# Tuning a helical minibinder against an ArsR family regulator

The binder covered a mostly helical surface of its target, a DNA-binding ArsR family transcriptional regulator from Nonomuraea. That surface combined a hydrophobic patch around a tryptophan, an acidic rim, and a helix end running into a loop.

Target sequence: MRVLPHPATEDIQLTEVLRALSDPVRLAIVHKLAEQAEMTCSAAGWDLGVHKSTVSHHYRTLREAGVILSKQDGRKIYLSLRWDDLETRFPGVLGSVLSAARASVPSVSAEAPDPRHHSHPTSRP

Starting binder, 86 residues: SEEAYREFIRLVSSPSDTPEAIRVRYRLIKTFFRKLRELGFSDEDGYAIIRALRERGAEEFLREAERRGLTDEQLRRIQLEAVRAA

Predicted structure:
């Protein structure tokens, strides 16, 4: 198991965290991780309606900002929030962003993905 | 203990979206999923169980865990570990 490169906690910058969170897709990823704690890249990117290469860029942006930790274990990459590190640097910021997002944007359908269903992503725009 | 069991349910099912409530819930759920994986359950199993708790309450939480093959003793131990780690 290998941790992919990310900034040391003391090097995390608030402006980079805020920039990373200002994208709707990245905010959705962070929200999923807050609800499910740790997810594979494939699970976290499922049902976002974006191309696989775009999702990879979003994970890298979050990781390089210090928002997520990425662990590679064989073929799978596991994502989780660096919540305690962010709390050390900026108390209350991540929680406030997530709290505000839930209040202002209704969640997507509460339907849980069925692992055996072949749910199609939403059609192209 | 039964106190830890009730505390897990109360905190995870809480409708509160204050920053602290979200953080506490995250830490509990993080340990819950980790322990489920150690027992060989899928992420979909964990998601269904937690969603049942948050949307339908404690009785559906227990039923969904049983439906997924989690024994009462496994569930109780996981809840205890999650509360202790939070």
């Amino acid at each position: 198991m290998r941790v992919l490169p990310h900034p040391a906690t003391e090097d995390i910058q608030l402006t980079e965290v805020l920039r990373a969170l200002s994208d709707p897709v990245r905010l959705a990823i962070v929200h999923k991780l807050a609800e499910q704690a740790e997810m594979t890249c494939s699970a976290a990117g499922w049902d976002l309606g974006v191309h696989k290469s775009t999702v990879s860029h979003h994970y890298r942006t979050l990781r390089e900002a210090g928002v997520i930790l990425s662990k590679q274990d064989g073929r799978k990459i596991y994502l989780s929030l660096r919540w305690d590190d962010l709390e050390t640097r900026f108390p209350g910021v991540l929680g406030s962003v997530l709290s505000a997002a839930r209040a202002s944007v209704p969640s997507v359908s509460a339907e849980a993905p069925d692992p055996r269903h072949h749910s199609h992503p939403t059609s192209r725009p | 203990s039964e106190e830890a069991y009730r505390e897990f349910i109360r905190l995870v099912s809480s409708p509160s979206d204050t920053p602290e409530a979200i953080r506490v819930r995250y830490r509990l759920i993080k340990t819950f999923f980790r322990k489920l994986r150690e027992l060989g359950f899928s992420d979909e199993d964990g998601y269904a169980i937690i969603r049942a708790l948050r949307e339908r309450g404690a009785e559906e939480f227990l039923r969904e865990a049983e439906r997924r093959g989690l024994t009462d003793e496994q569930l109780r131990r996981i809840q205890l570990e999650a509360v202790r780690a939070a």

Every structure here was computed, and each change was judged by how a prediction model rated the interface, with nothing measured.

At the start, the binder's second helix laid P19, I22 and Y26 across the patch around target W83, L98 and S99. Farther along, binder I29 and F33 met target Q36, as did Y47 from the third helix. Each round began from the best design so far, called the parent.

## Round 1: I22V and R54Q

Together, I22V and R54Q were predicted to weaken binding. Binder I22 had nestled against target W83, L98 and S99, while R54, on the third helix, formed a salt bridge with target E35. Valine is smaller and glutamine uncharged, so either loss could have mattered, but the variant could not be placed reliably enough to tell.

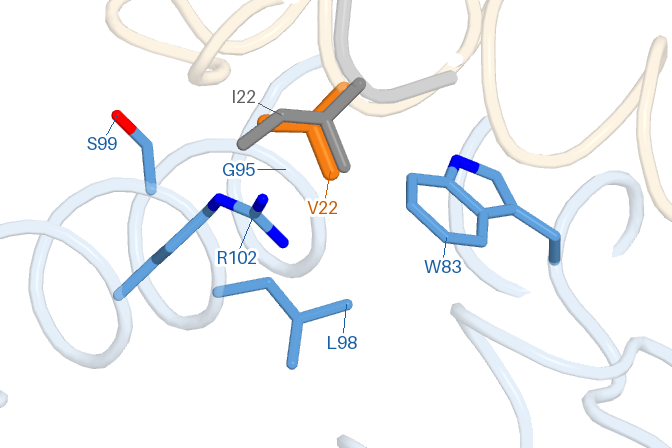
I22V beside target W83, L98 and S99, with the old side chain gray, the new one orange and target residues blue. Dashes in these pictures mark polar contacts in a single prediction; the description keeps to bonds found in a majority of the models.

## Round 2: P19Y and I29H

With P19Y and I29H, predicted affinity decreased sharply. Binder P19 had sat against target G95, S96 and S99, and binder I29 against target E35 and Q36. Aromatic rings may have been too bulky at either spot, although no dependable pose emerged to confirm it.

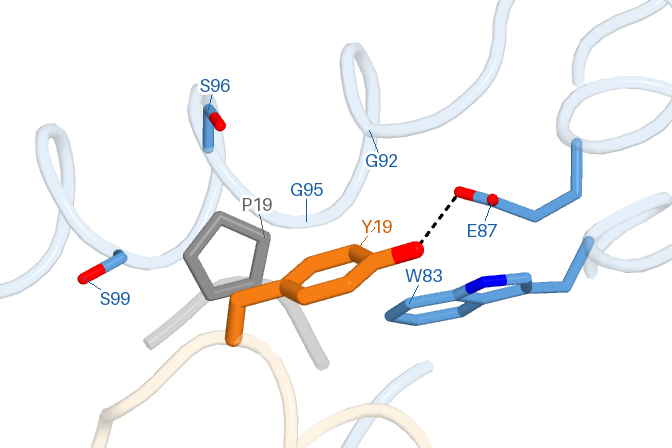
P19Y near target G95, S96 and S99.

## Round 3: R23K and R25Q

The R23K and R25Q variant scored level with the parent and was not kept. Binder R23 had touched target W83 and formed salt bridges with D84 and E87; lysine retained only the W83 contact. Binder Q25 removed a positive charge near target R102, but in the shifted pose binder D17 lost its salt bridge to that arginine. Gains and losses may have cancelled.

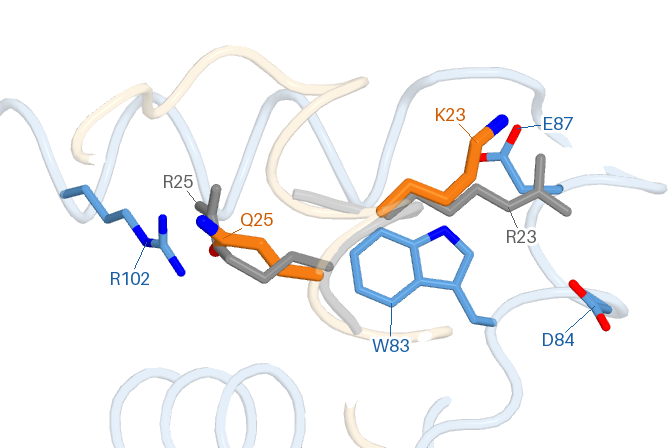
R23K and R25Q with target W83, D84, E87 and R102.

## Round 4: K30Q and R54Y

Predicted binding was much weaker after K30Q and R54Y. Binder K30 had rested on target A37, and binder R54 had paired with target E35. Both replacements removed positive charge near an acidic stretch, but without a trustworthy pose the cause stayed open.

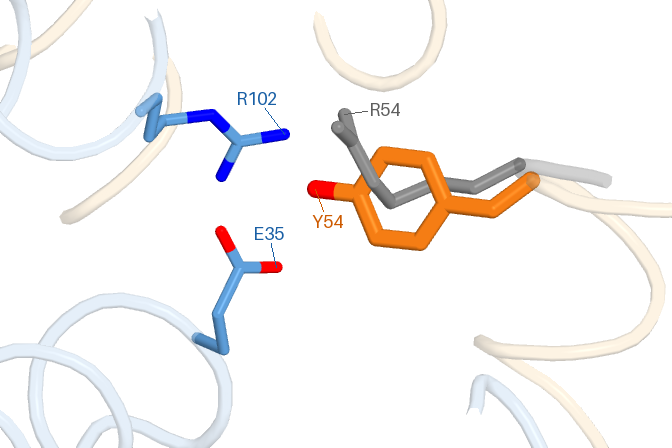
R54Y overlaid on the parent's pose, near target E35 and R102.

## Round 5: R23N and R51M

R23N with R51M scored far below the parent. A short, neutral asparagine could not replace binder R23's salt bridges to target D84 and E87, and binder R51 had contacted target E111. The new complex was too uncertain to separate these effects.

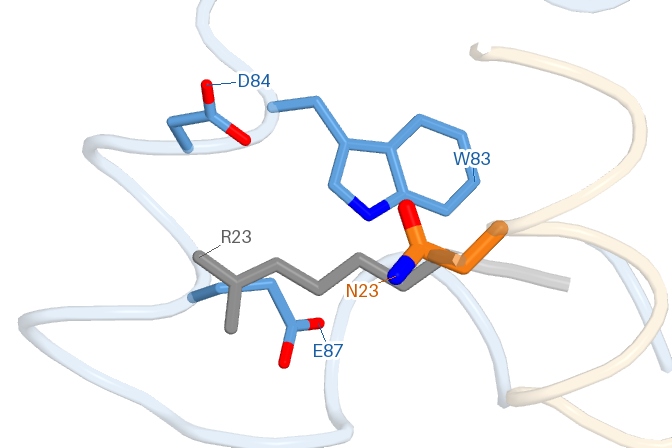
R23N facing target W83, D84 and E87.

## Round 6: P19R and R54I

Combining P19R and R54I was predicted to weaken binding greatly, so the starting design remained the parent. A long, charged side chain replaced the compact proline facing target G95 and S96, and isoleucine could not form a salt bridge with target E35. Either might explain why no convincing binding mode appeared.

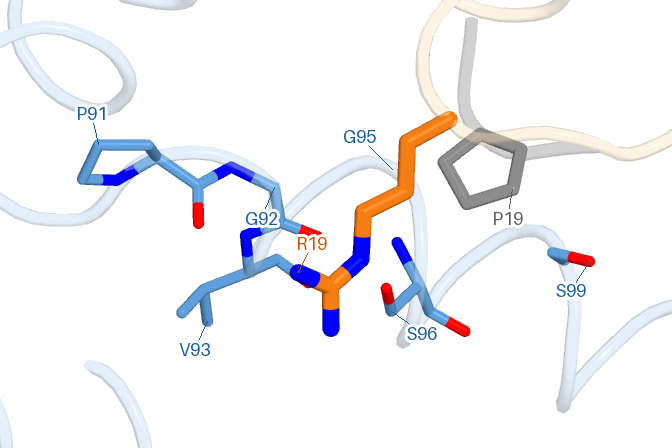
P19R superimposed on the parent's pose, beside target G95, S96 and S99.

## Round 7: I29A and D43E

Predicted affinity increased with I29A and D43E, and both were carried forward. On the third helix, binder D43 had only grazed the target loop. Glutamate, one methylene longer, lay against target M39 and T40 and hydrogen-bonded to the backbone and side chain of T40. Meanwhile binder A29 largely withdrew from target E35 and Q36, and the pose moved. Extra reach, extra room or both may have helped.

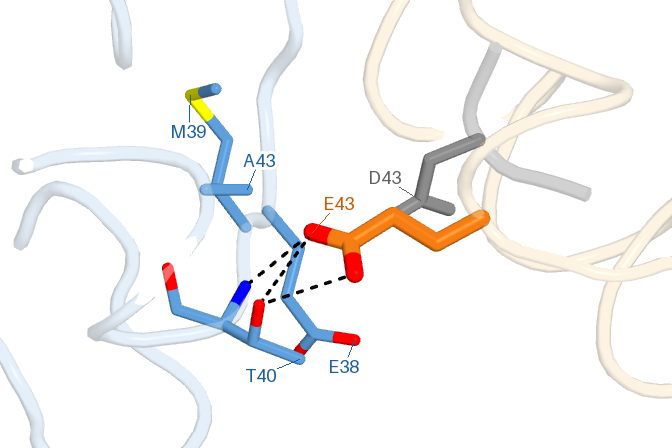
D43E alongside target E38, M39 and T40.

## Round 8: F33K and E66A

F33K plus E66A scored far above the parent and took its place. Binder F33 had simply leaned on target Q36. Lysine hydrogen-bonded to that side chain and to the backbone of target Q36 and E38, plausibly because exposed carbonyls at a helix end suit an ammonium group. As the pose adjusted, binder E43 also reached target Y78.

Binder position 66, on the fourth helix, made no lasting target contact before or after. K33 was therefore the likelier cause, though it was not tested alone.

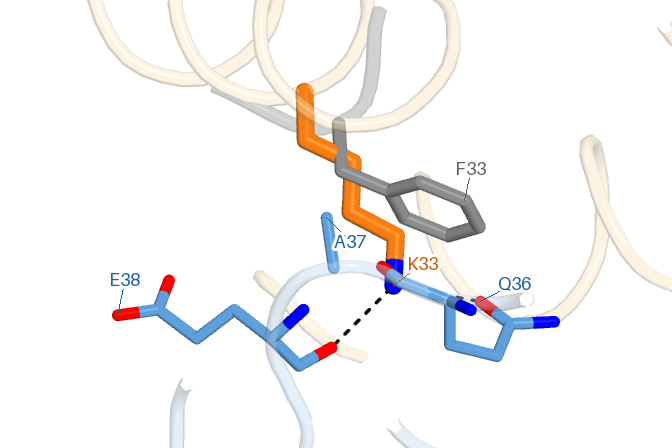
F33K next to target Q36, A37 and E38.

## Round 9: Y47E and R54A

Y47E and R54A left predicted affinity about unchanged, and the parent stayed. Binder E47 kept the backbone hydrogen bond to target Q36 but lost the tyrosine's contacts with target M39 and D47. Binder A54 still touched target E35, without a salt bridge, and binder I50 gained contact there. Neither the ring nor the arginine appeared essential in this parent.

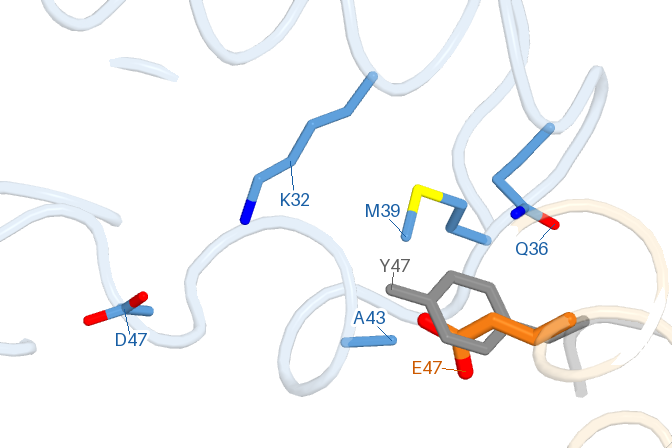
Y47E among target Q36, M39 and D47.

## Round 10: R23M and K30L

By the score, R23M with K30L was on a par with the parent, and neither was adopted. Binder M23 lay against target W83 and E87 without salt bridges, while binder L30 maintained the contact with target A37. Nonpolar packing may have sufficed, although a new salt bridge from binder R34 to target E38 could have compensated.

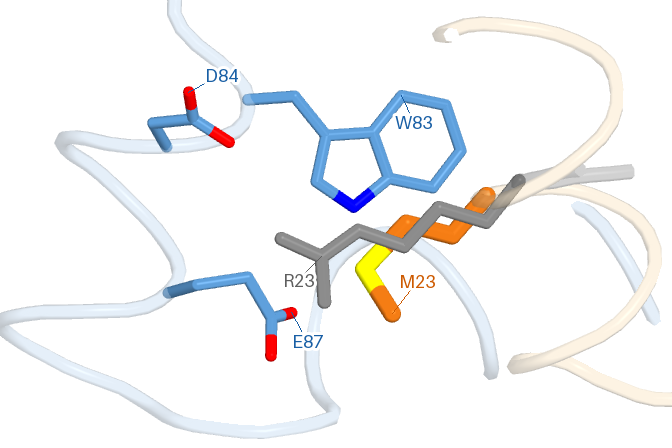
R23M by target W83, D84 and E87.

## Round 11: P15G and Y47S

P15G and Y47S were predicted to strengthen binding, giving a new parent. Binder S47 gave up the tyrosine's contacts with target M39 and D47, but kept the backbone hydrogen bond to target Q36 and added a side-chain bond to it. The pose shifted, bringing binder E43 onto target M39. A small hydroxyl may have suited the glutamine better. Binder position 15 had no persistent target contact, yet glycine could have contributed by loosening its loop.

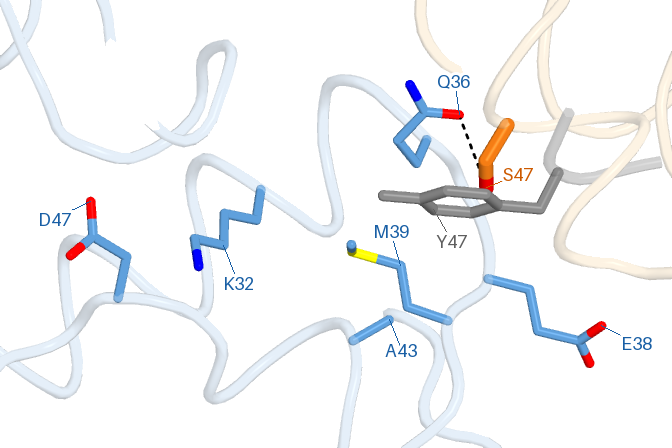
Y47S with target Q36, E38, M39 and D47.

## Round 12: P19S and R23F

Predicted binding was much the same with P19S and R23F, so the parent was retained. Binder S19 hydrogen-bonded to the backbone of target G95 and S96, and binder F23 met target W83 while losing the salt bridges. Set beside the tyrosine and arginine variants, this suggested that position 19 preferred a small residue.

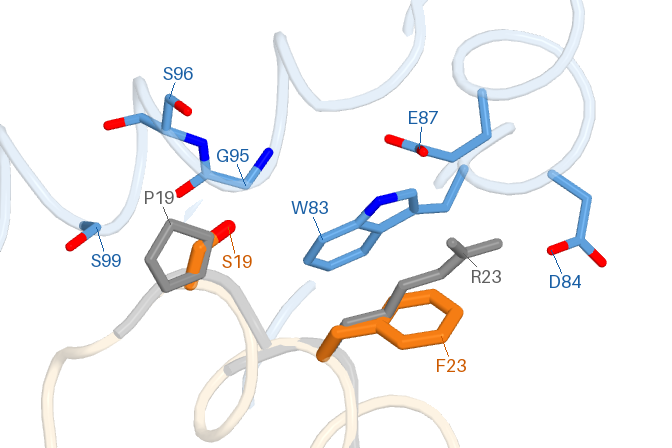
P19S and R23F near target W83, E87, G95 and S96.

## Round 13: R23A and S47N

The variant carrying R23A and S47N was inferior by the score. Binder A23 still touched target W83 but no longer reached D84 or E87. Binder N47 lost serine's side-chain hydrogen bond to target Q36, and binder E44 lost a salt bridge with target K76. New bonds from binder E43 to target T40 apparently did not make up the difference.

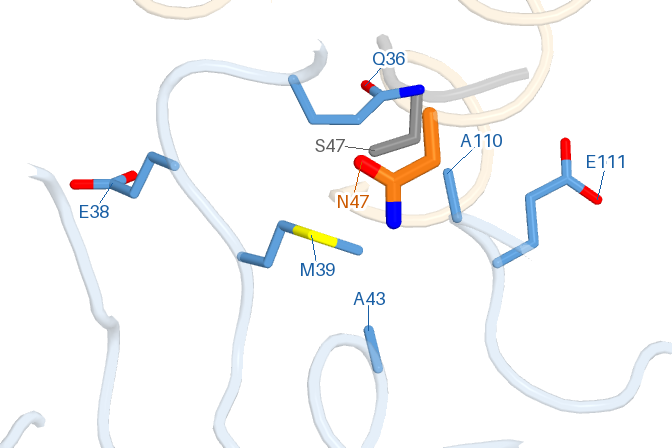
S47N near target Q36, E38 and M39, with the parent laid onto the new pose.

## Round 14: R51H and R56H

R51H and R56H made no clear difference to predicted affinity and were dropped. Binder position 51 only brushed target Q36 with either residue, and binder H56 scarcely reached target R116. Both third-helix positions seemed peripheral.

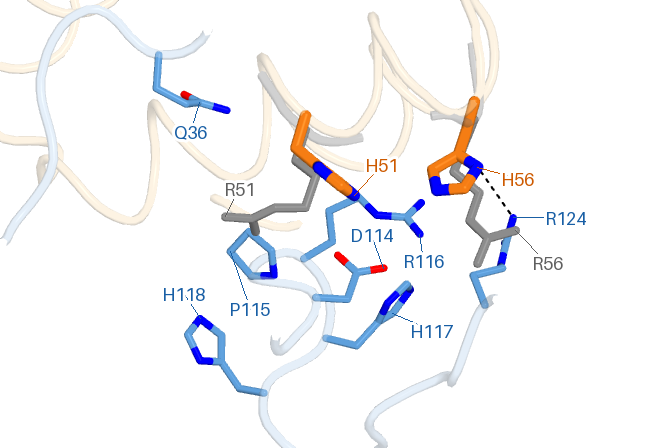
R51H and R56H with target Q36 and R116.

## Round 15: R23A and R25Y

Predicted affinity decreased when R23A was paired with R25Y. Binder Y25 removed the like charge near target R102 and hydrogen-bonded to the backbone of target E35. However, binder A23 again lost the acidic rim, and the altered pose broke the backbone bond from binder S47 to target Q36. Since lysine, methionine and phenylalanine had been tolerated at position 23, size may have mattered more than charge, though alanine was never tested alone.

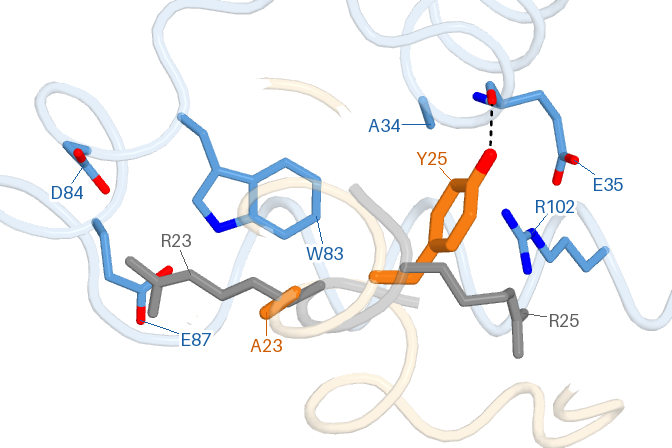
R23A and R25Y amid target E35, W83, D84, E87 and R102.

## Round 16: K33R and E38Y

The binder replacements K33R and E38Y made predicted binding far weaker. Binder R33 still hydrogen-bonded to the backbone of target Q36 and E38, and the binder's own position 38 had no stable target contact either way. Elsewhere, binder K30, E43 and E44 lost contacts with target A37, E38 and K76, respectively. The bulkier arginine may have disturbed the fit, but the contacts did not fully explain so large a drop.

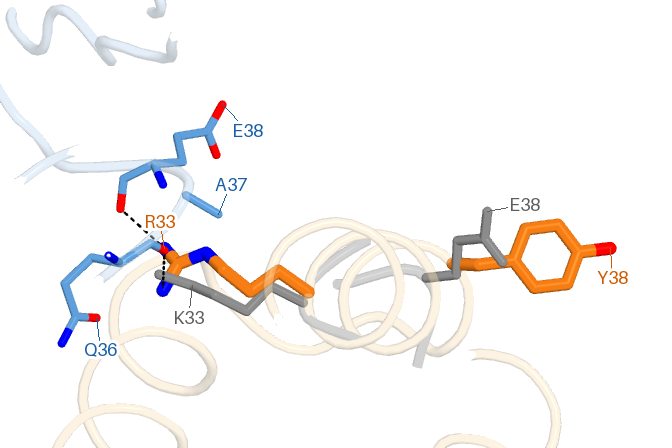
Binder K33R and E38Y with target Q36, A37 and E38.

## The final design and what this target favored

The best design came from round 11 and scored far above the start. It carried P15G, I29A, F33K, D43E, Y47S and E66A, and its interface was predicted with confidence.

Final binder: SEEAYREFIRLVSSGSDTPEAIRVRYRLAKTFKRKLRELGFSEEDGSAIIRALRERGAEEFLREAARRGLTDEQLRRIQLEAVRAA

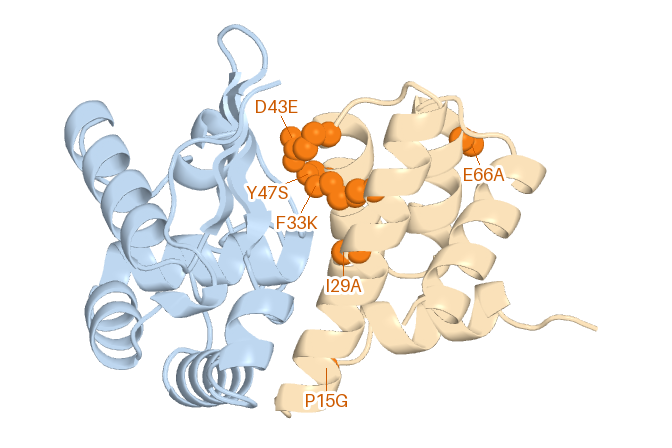
The final complex, with the target pale blue, the binder pale orange and side chains that differ from the start as orange spheres.

Around the target's W83 patch, the predictions favored a compact residue at binder position 19 and a sizeable one, not necessarily charged, at 23. Binder I22 and Y26 supplied hydrophobic packing, while binder D17, R27, R37 and E44 paired with target R102, D84, E38 and K76. Of these, only I22 was ever varied.

At the target's Q36 helix end and the loop beyond, the predictions favored a binder with lysine at 33 to bond to the backbone, glutamate at 43 for reach, serine at 47 as a small hydrogen-bonding partner, and alanine at 29. They disfavored variants with bulk at 19, valine at 22, short side chains at 23, or K33R together with E38Y. All replacements came in pairs, so each single-position preference remained an inference.